# Interface mutations in a minibinder designed against a phage integrase domain

The target was a phage integrase central domain-containing protein from Orbaceae.

Target sequence: MSTFKKVATDWFKVKSSKGLIEITLKGIWNSLELHIFPYIGNSSIFKIKAKDFTKVMEPLRANGKLETIKRLCQRINEIMFML

Starting minibinder sequence: SSEEIKKAAEEALKLLEEAEKVVAGNPEAEEEIKEIIKEGKKEFKKRMKEGGNDASLIRAINGLFFAAQLAIYLAEMANDEKKKKKKKKKKKKK

All structures were modelled, and every effect on binding is a computed estimate that has not been tested by experiment.

## 1. Position 66

With glycine in place of the binder's Phe66, predicted binding was much weaker than for the starting sequence, which remained the working design. From helix 3, the phenyl ring had packed against target Lys49, Ala50, Phe53, Ile76 and Met80. The mutant could not be placed reliably, probably because glycine left this largely hydrophobic patch uncovered and favours helices poorly.

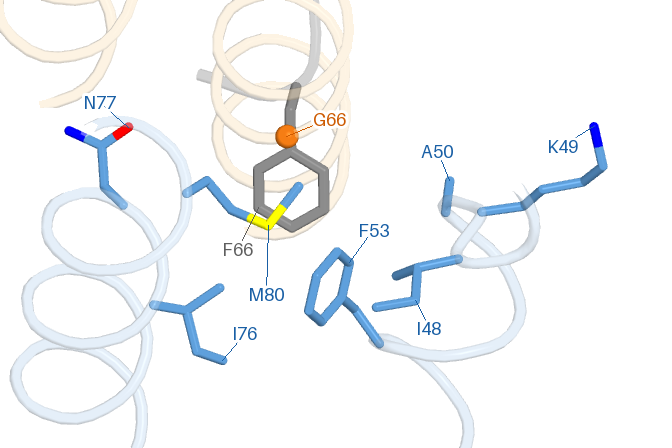
Glycine in place of Phe66 near target Ala50, Phe53 and Met80, with the old side chain grey, the new residue orange and target residues blue. The close-ups each come from a single predicted structure, whose polar contacts are dashed; the discussion ignores those that don't recur across predictions.

## 2. Position 74

Isoleucine in place of Leu74, further along binder helix 3, gave a predicted loss and was discarded. Leucine had rested on target Lys70 and Cys73, whereas isoleucine met only Cys73. Branching closer to the backbone may have fitted less well, even though binder Tyr73 gained a hydrogen bond to target Glu58 and packing against Ile69.

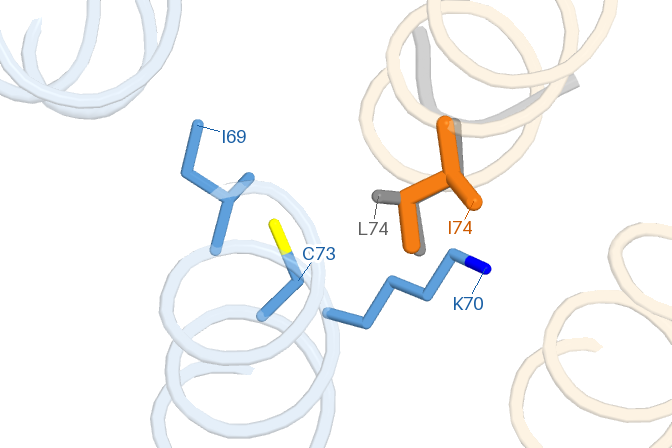
Isoleucine in place of Leu74, with target Ile69, Lys70 and Cys73.

## 3. Positions 30 and 70

The binder next received tryptophan in place of both Glu30 and Leu70, and the modelled interface deteriorated sharply. No dependable binding arrangement emerged, and neither mutation was kept. Glu30, in a loop, had lacked a steady partner, while Leu70 in helix 3 had packed against target Cys73 and Asn77. Crowding at position 70 was plausible, but the two effects could not be separated.

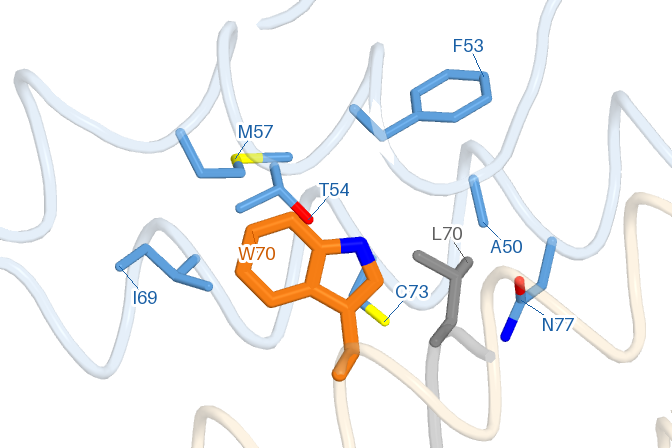
Tryptophan in place of Leu70, with target Phe53, Cys73 and Asn77.

## 4. Positions 66 and 73

Tryptophan in place of both Phe66 and Tyr73 in binder helix 3 produced a large predicted loss, so the working design stood. The original rings had covered the patch around target Phe53 and Met80 and, separately, Thr54. The mutant's position on the target was uncertain, perhaps because one or both of the bulkier indole rings did not fit.

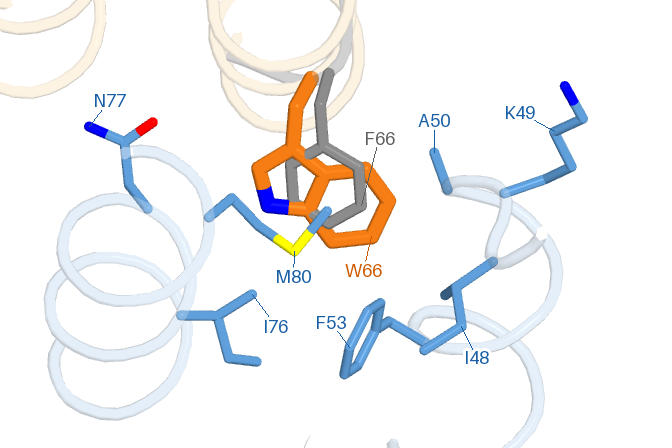
Tryptophan in place of Phe66, with target Phe53, Ile76 and Met80.

## 5. Positions 66 and 74

Predicted binding was weaker with leucine in place of binder Phe66 and isoleucine in place of Leu74, and the pair was dropped. Leu66 retained target Ala50, Phe53 and Met80 but gave up Lys49 and Ile76. Ile74 this time reached both target Lys70 and Cys73. Since it had already been unfavourable alone, the loss could not be assigned to Leu66.

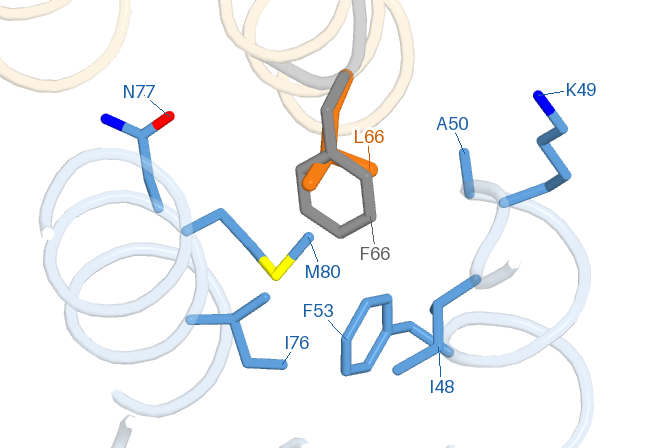
Leucine in place of Phe66, with target Ala50, Phe53 and Met80.

## 6. Positions 59 and 80

Asparagine in place of Arg59 and glutamate in place of Asp80, both in binder helix 3, left predicted binding essentially unchanged and were not adopted. The shorter Asn59 kept target Phe46 but lost Leu83. Glu80 preserved the salt bridge to target Arg61, suggesting that either acid could serve, and binder Tyr73 also came to lie against that arginine.

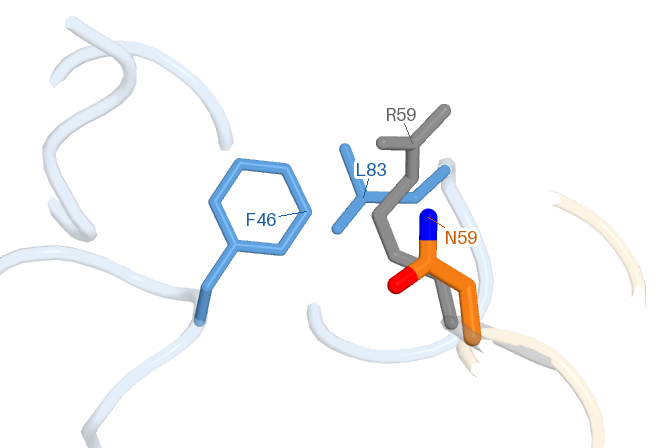
Asparagine in place of Arg59, with target Phe46 and Leu83.

## 7. Positions 47 and 73

A large predicted loss followed when the binder carried tyrosine in place of Arg47 and phenylalanine in place of Tyr73. Arg47, in helix 2, had hydrogen-bonded to the backbone of target Phe81 and Leu83, while Tyr73 had lain on Thr54. Removing either the guanidinium group or the hydroxyl could have mattered, but no trustworthy complex was obtained. Both mutations were rejected.

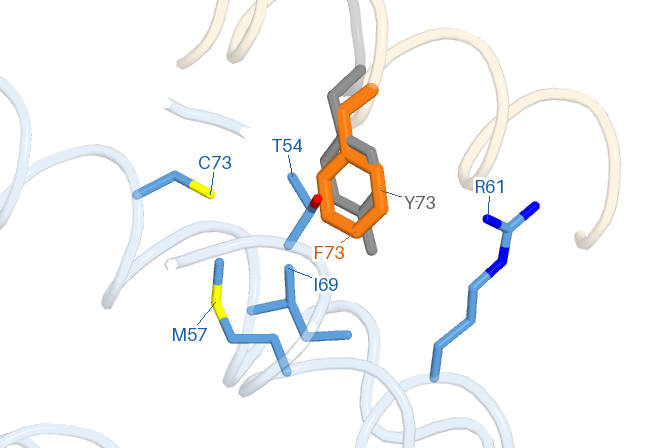
Phenylalanine in place of Tyr73, with target Thr54, Met57 and Arg61.

## 8. Position 66

With isoleucine in place of binder Phe66, predicted binding was stronger, and this became the working design. Isoleucine kept target Lys49, Ala50, Phe53 and Met80 and exchanged Ile76 for Ile48. Binder Ala55 and Arg59 gained packing on target Phe46 and Ile45, respectively, while Arg47 traded its hydrogen bond to target Leu83 for packing. The compact hydrophobic side chain may have let helix 3 settle closer to this target loop.

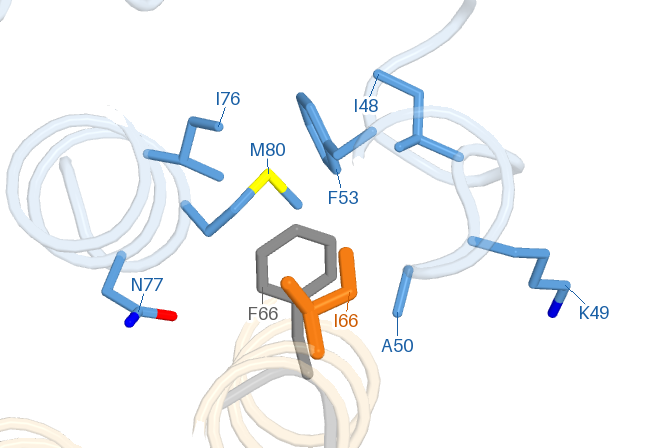
Isoleucine in place of Phe66, with target Ile48, Ala50, Phe53 and Met80.

## 9. Positions 36 and 73

Valine in place of binder Ile36, together with phenylalanine in place of Tyr73, made predicted binding much weaker and was not retained. Ile36, in helix 2, had packed on target Cys73, but the shorter valine only grazed Asn77. Phe73 met target Thr54 and Ile69 but lacked the hydroxyl through which tyrosine bonded to Glu58 in the working design. Either loss could have contributed.

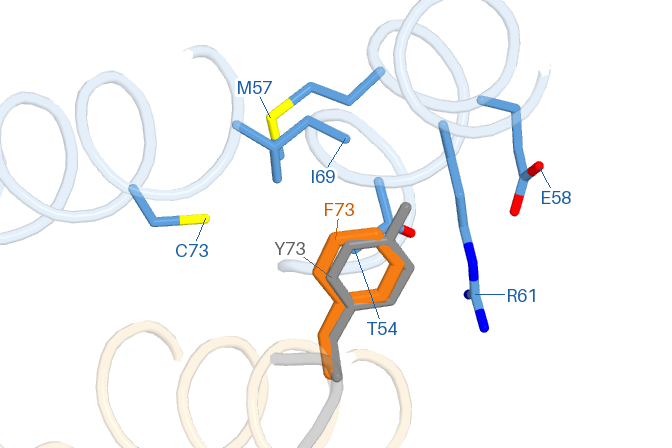
Phenylalanine in place of Tyr73, with target Thr54, Glu58 and Ile69.

## 10. Positions 47 and 70

The modelled interface deteriorated severely with glutamine in place of binder Arg47 and valine in place of Leu70, and the pair was set aside. Arg47 had engaged the target's Phe81 backbone and Leu83, and Leu70 had covered Cys73 and Ile76. Both replacements were shorter and might have failed to reach, although the mutant's placement was too uncertain to tell.

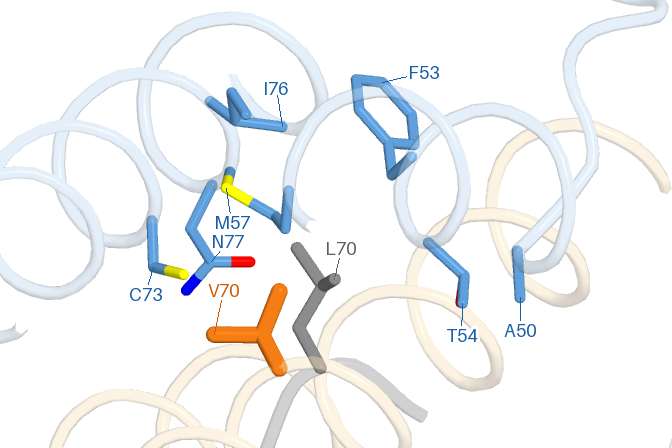
Valine in place of Leu70, with target Cys73, Ile76 and Asn77.

## 11. Position 74

Methionine in place of binder Leu74 brought a predicted loss, so leucine stayed. Both residues packed against target Lys70 and Cys73, and a potentially repulsive approach between binder Glu32 and target Glu67 disappeared. The contacts therefore did not explain the result, although the similar outcome with isoleucine suggested a preference for leucine's particular shape.

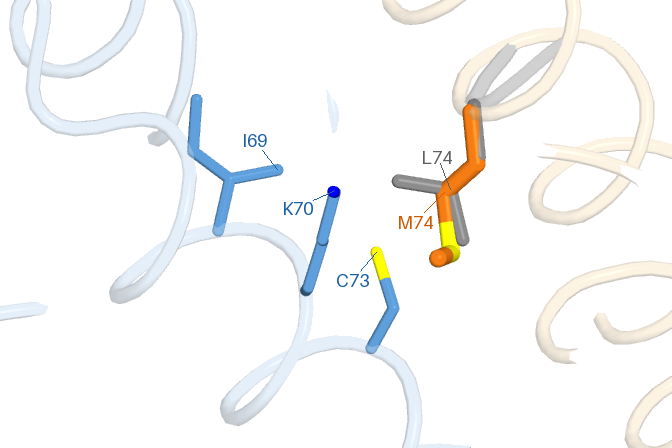
Methionine in place of Leu74, with target Ile69, Lys70 and Cys73.

## 12. Position 60

Leucine in place of Ala60, in binder helix 3, weakened predicted binding and was discarded. Alanine had only brushed target Phe81, whereas Leu60 and the nearby Leu64 now packed against it. Elsewhere, binder Glu30 lost a salt bridge to target Lys70, although it and Glu32 also escaped the like charge of Glu67. The added bulk may have shifted the binder unfavourably.

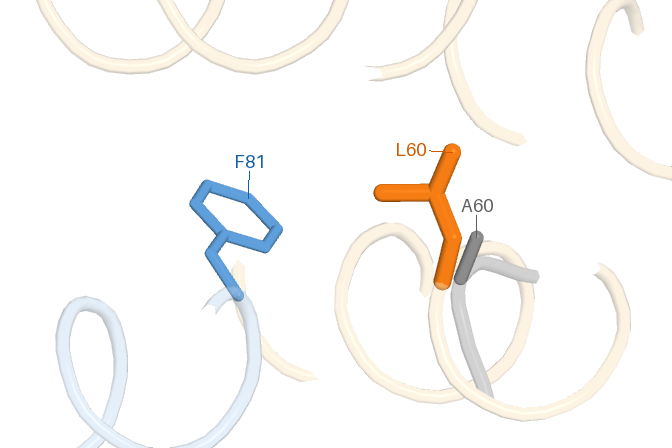
Leucine in place of Ala60, with target Phe81.

## 13. Position 43

Predicted binding was weaker with arginine in place of Glu43 in binder helix 2, and the working design was unchanged. Both side chains lay against target Phe81. Binder Tyr73 gained target Met57, but Arg47 lost its hydrogen bond to the target's Phe81 backbone and Glu30 its salt bridge to Lys70. A new positive charge one turn from Arg47 may have disturbed that residue.

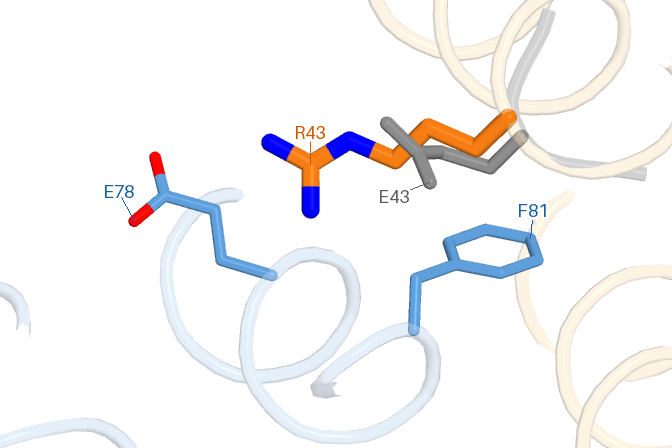
Arginine in place of Glu43, with target Glu78 and Phe81.

## 14. Position 73

Histidine in place of binder Tyr73 caused a large predicted loss and was rejected. Tyrosine had packed on target Thr54 and hydrogen-bonded to Glu58, whereas the mutant found no convincing position. This single mutation indicated that the site mattered in its own right. Histidine, like phenylalanine and tryptophan, probably could not reproduce a ring tipped by a far-reaching hydroxyl.

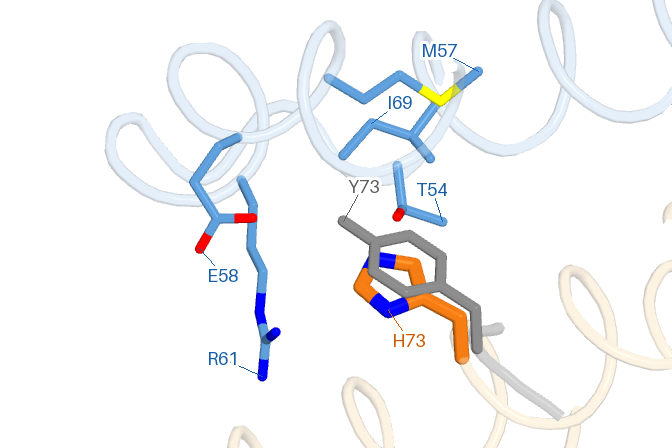
Histidine in place of Tyr73, with target Thr54, Glu58 and Arg61.

## 15. Position 30

The modelled interface improved with aspartate in place of Glu30 in the binder loop, and the mutation entered the working design. The shorter acid kept the salt bridge to target Lys70 without approaching Glu67, which probably eased repulsion. Binder Glu32 also gained packing and a salt bridge with target Lys70, and binder Tyr73 came to rest on target Arg61.

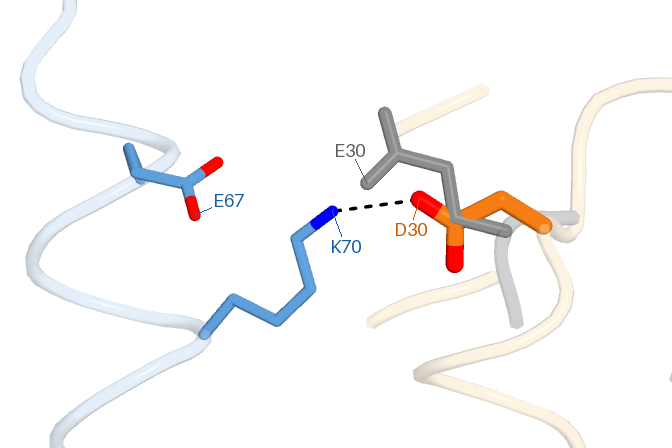
Aspartate in place of Glu30, with target Glu67 and Lys70.

## 16. Positions 43 and 59

Methionine in place of binder Glu43 and glutamate in place of Arg59 gave a predicted loss, and neither was kept. Met43 still packed on target Phe81. Glu59 retained target Ile45 and Phe46 and added Leu83, but lost arginine's contact with Val7 and its hydrogen bond to the Met82 backbone. Binder Ile66 also left target Ala50. A carboxylate may have suited this hydrophobic corner poorly, although its effect was not isolated.

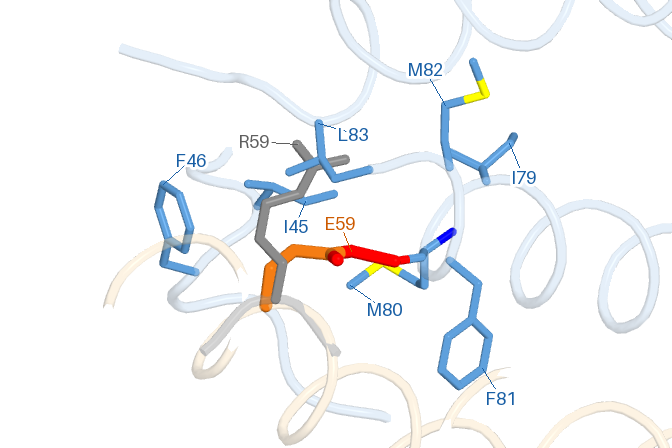
Glutamate in place of Arg59, with target Ile45, Phe46, Met82 and Leu83.

## 17. Position 67

With isoleucine in place of Ala67 in binder helix 3, predicted binding was far weaker, so alanine remained. Alanine had scarcely reached target Asn77, while isoleucine pressed against Asn77 and Phe81. Binder Phe44 also gained target Phe81, but Ile66 lost its packing on target Ala50 and Glu32 its packing on Lys70. The larger side chain may have wedged the two surfaces apart.

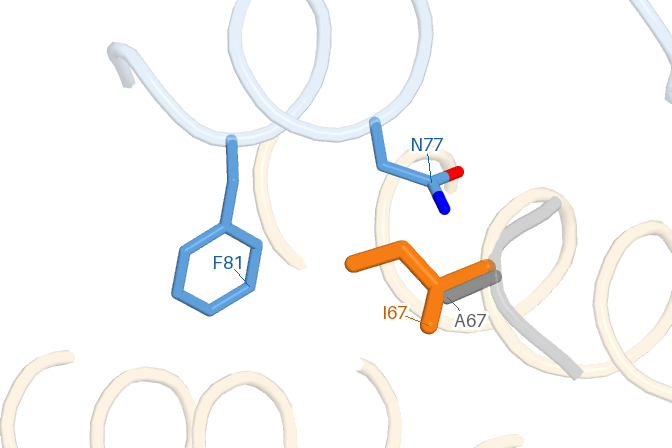
Isoleucine in place of Ala67, with target Asn77 and Phe81.

## 18. Positions 59 and 64

Tyrosine in place of Arg59 and glycine in place of Leu64, both in binder helix 3, gave a predicted gain and joined the working design. Tyr59 kept target Val7 and Ile45, exchanged Phe46 for Met80 and Leu83, and hydrogen-bonded to the backbone of Ile79 instead of Met82. Its ring and hydroxyl seemed suited to a hydrophobic corner with accessible backbone. Gly64, like leucine, hardly met target Phe81, but its contribution could not be separated.

Elsewhere, binder Ile33 and Ile36 gained packing on target Lys70. The gain came despite binder Asp30 approaching target Glu67, and Arg47 losing its bond to target Phe81 and its packing on Leu83.

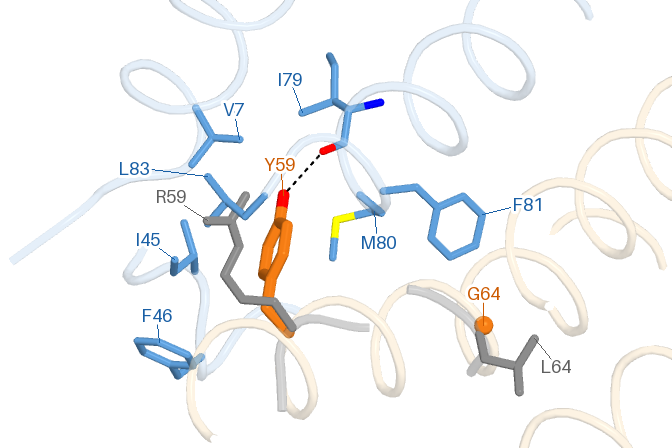
Tyrosine in place of Arg59 and glycine in place of Leu64, with target Val7, Ile45, Ile79, Met80, Phe81 and Leu83.

## 19. Position 63

Tyrosine in place of Gly63, in binder helix 3, produced a large predicted loss and was discarded. Glycine had only skimmed target Met80 and Phe81, and tyrosine packed against both. Although binder Arg47 regained its bond to target Phe81, Tyr59 lost target Val7 and its bond to Ile79, and Ile66 lost Met80. The new ring apparently displaced better-placed neighbours.

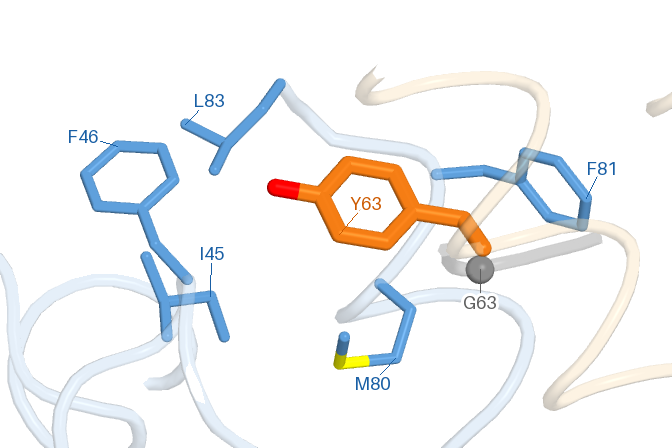
Tyrosine in place of Gly63, with target Met80 and Phe81.

## The final design and the target's preferences

The best design was the eighteenth, which carried Asp30, Tyr59, Gly64 and Ile66. Its interface was modelled with confidence, and its predicted binding was far stronger than that of the starting sequence.

Final sequence: SSEEIKKAAEEALKLLEEAEKVVAGNPEADEEIKEIIKEGKKEFKKRMKEGGNDASLIYAINGGFIAAQLAIYLAEMANDEKKKKKKKKKKKKK

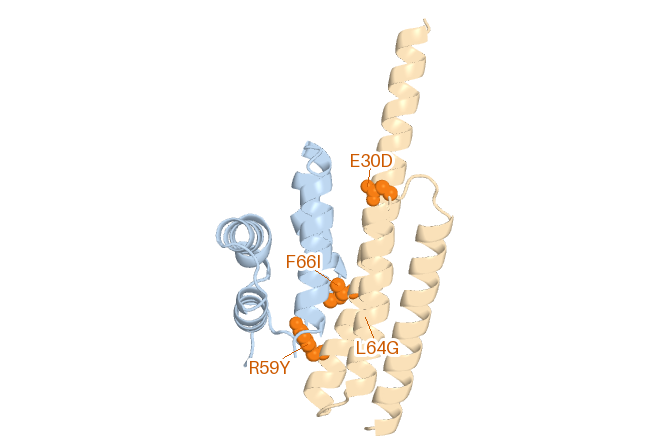
The final complex, with the target pale blue, the binder pale orange and side chains that differ from the start as orange spheres.

The predictions favoured an interface carried by binder helix 3, with hydrophobic side chains of well-matched shape. These were isoleucine at 66 against target Phe53 and Met80, and leucine at 74 against Lys70 and Cys73. Leu70 covered target Cys73 and Ile76, although it was only ever changed alongside other residues. Tyrosines combined packing with hydrogen bonds, from position 73 to target Glu58 and from position 59 to the Ile79 backbone, the latter supported only in combination with Gly64.

Around this core, the models favoured a short acid at binder position 30 facing target Lys70, and accommodated an acid at 80 facing Arg61. They also supported keeping Glu43 and, less directly, Arg47 near the target's C-terminus.

The changes to avoid, on these predictions, were stripping the side chain from binder position 66, replacing Tyr73 or Leu74, and enlarging Ala60, Gly63 or Ala67. Each of those enlargements added packing on target Phe81 yet weakened predicted binding, which suggested that this part of the target was best faced by small residues.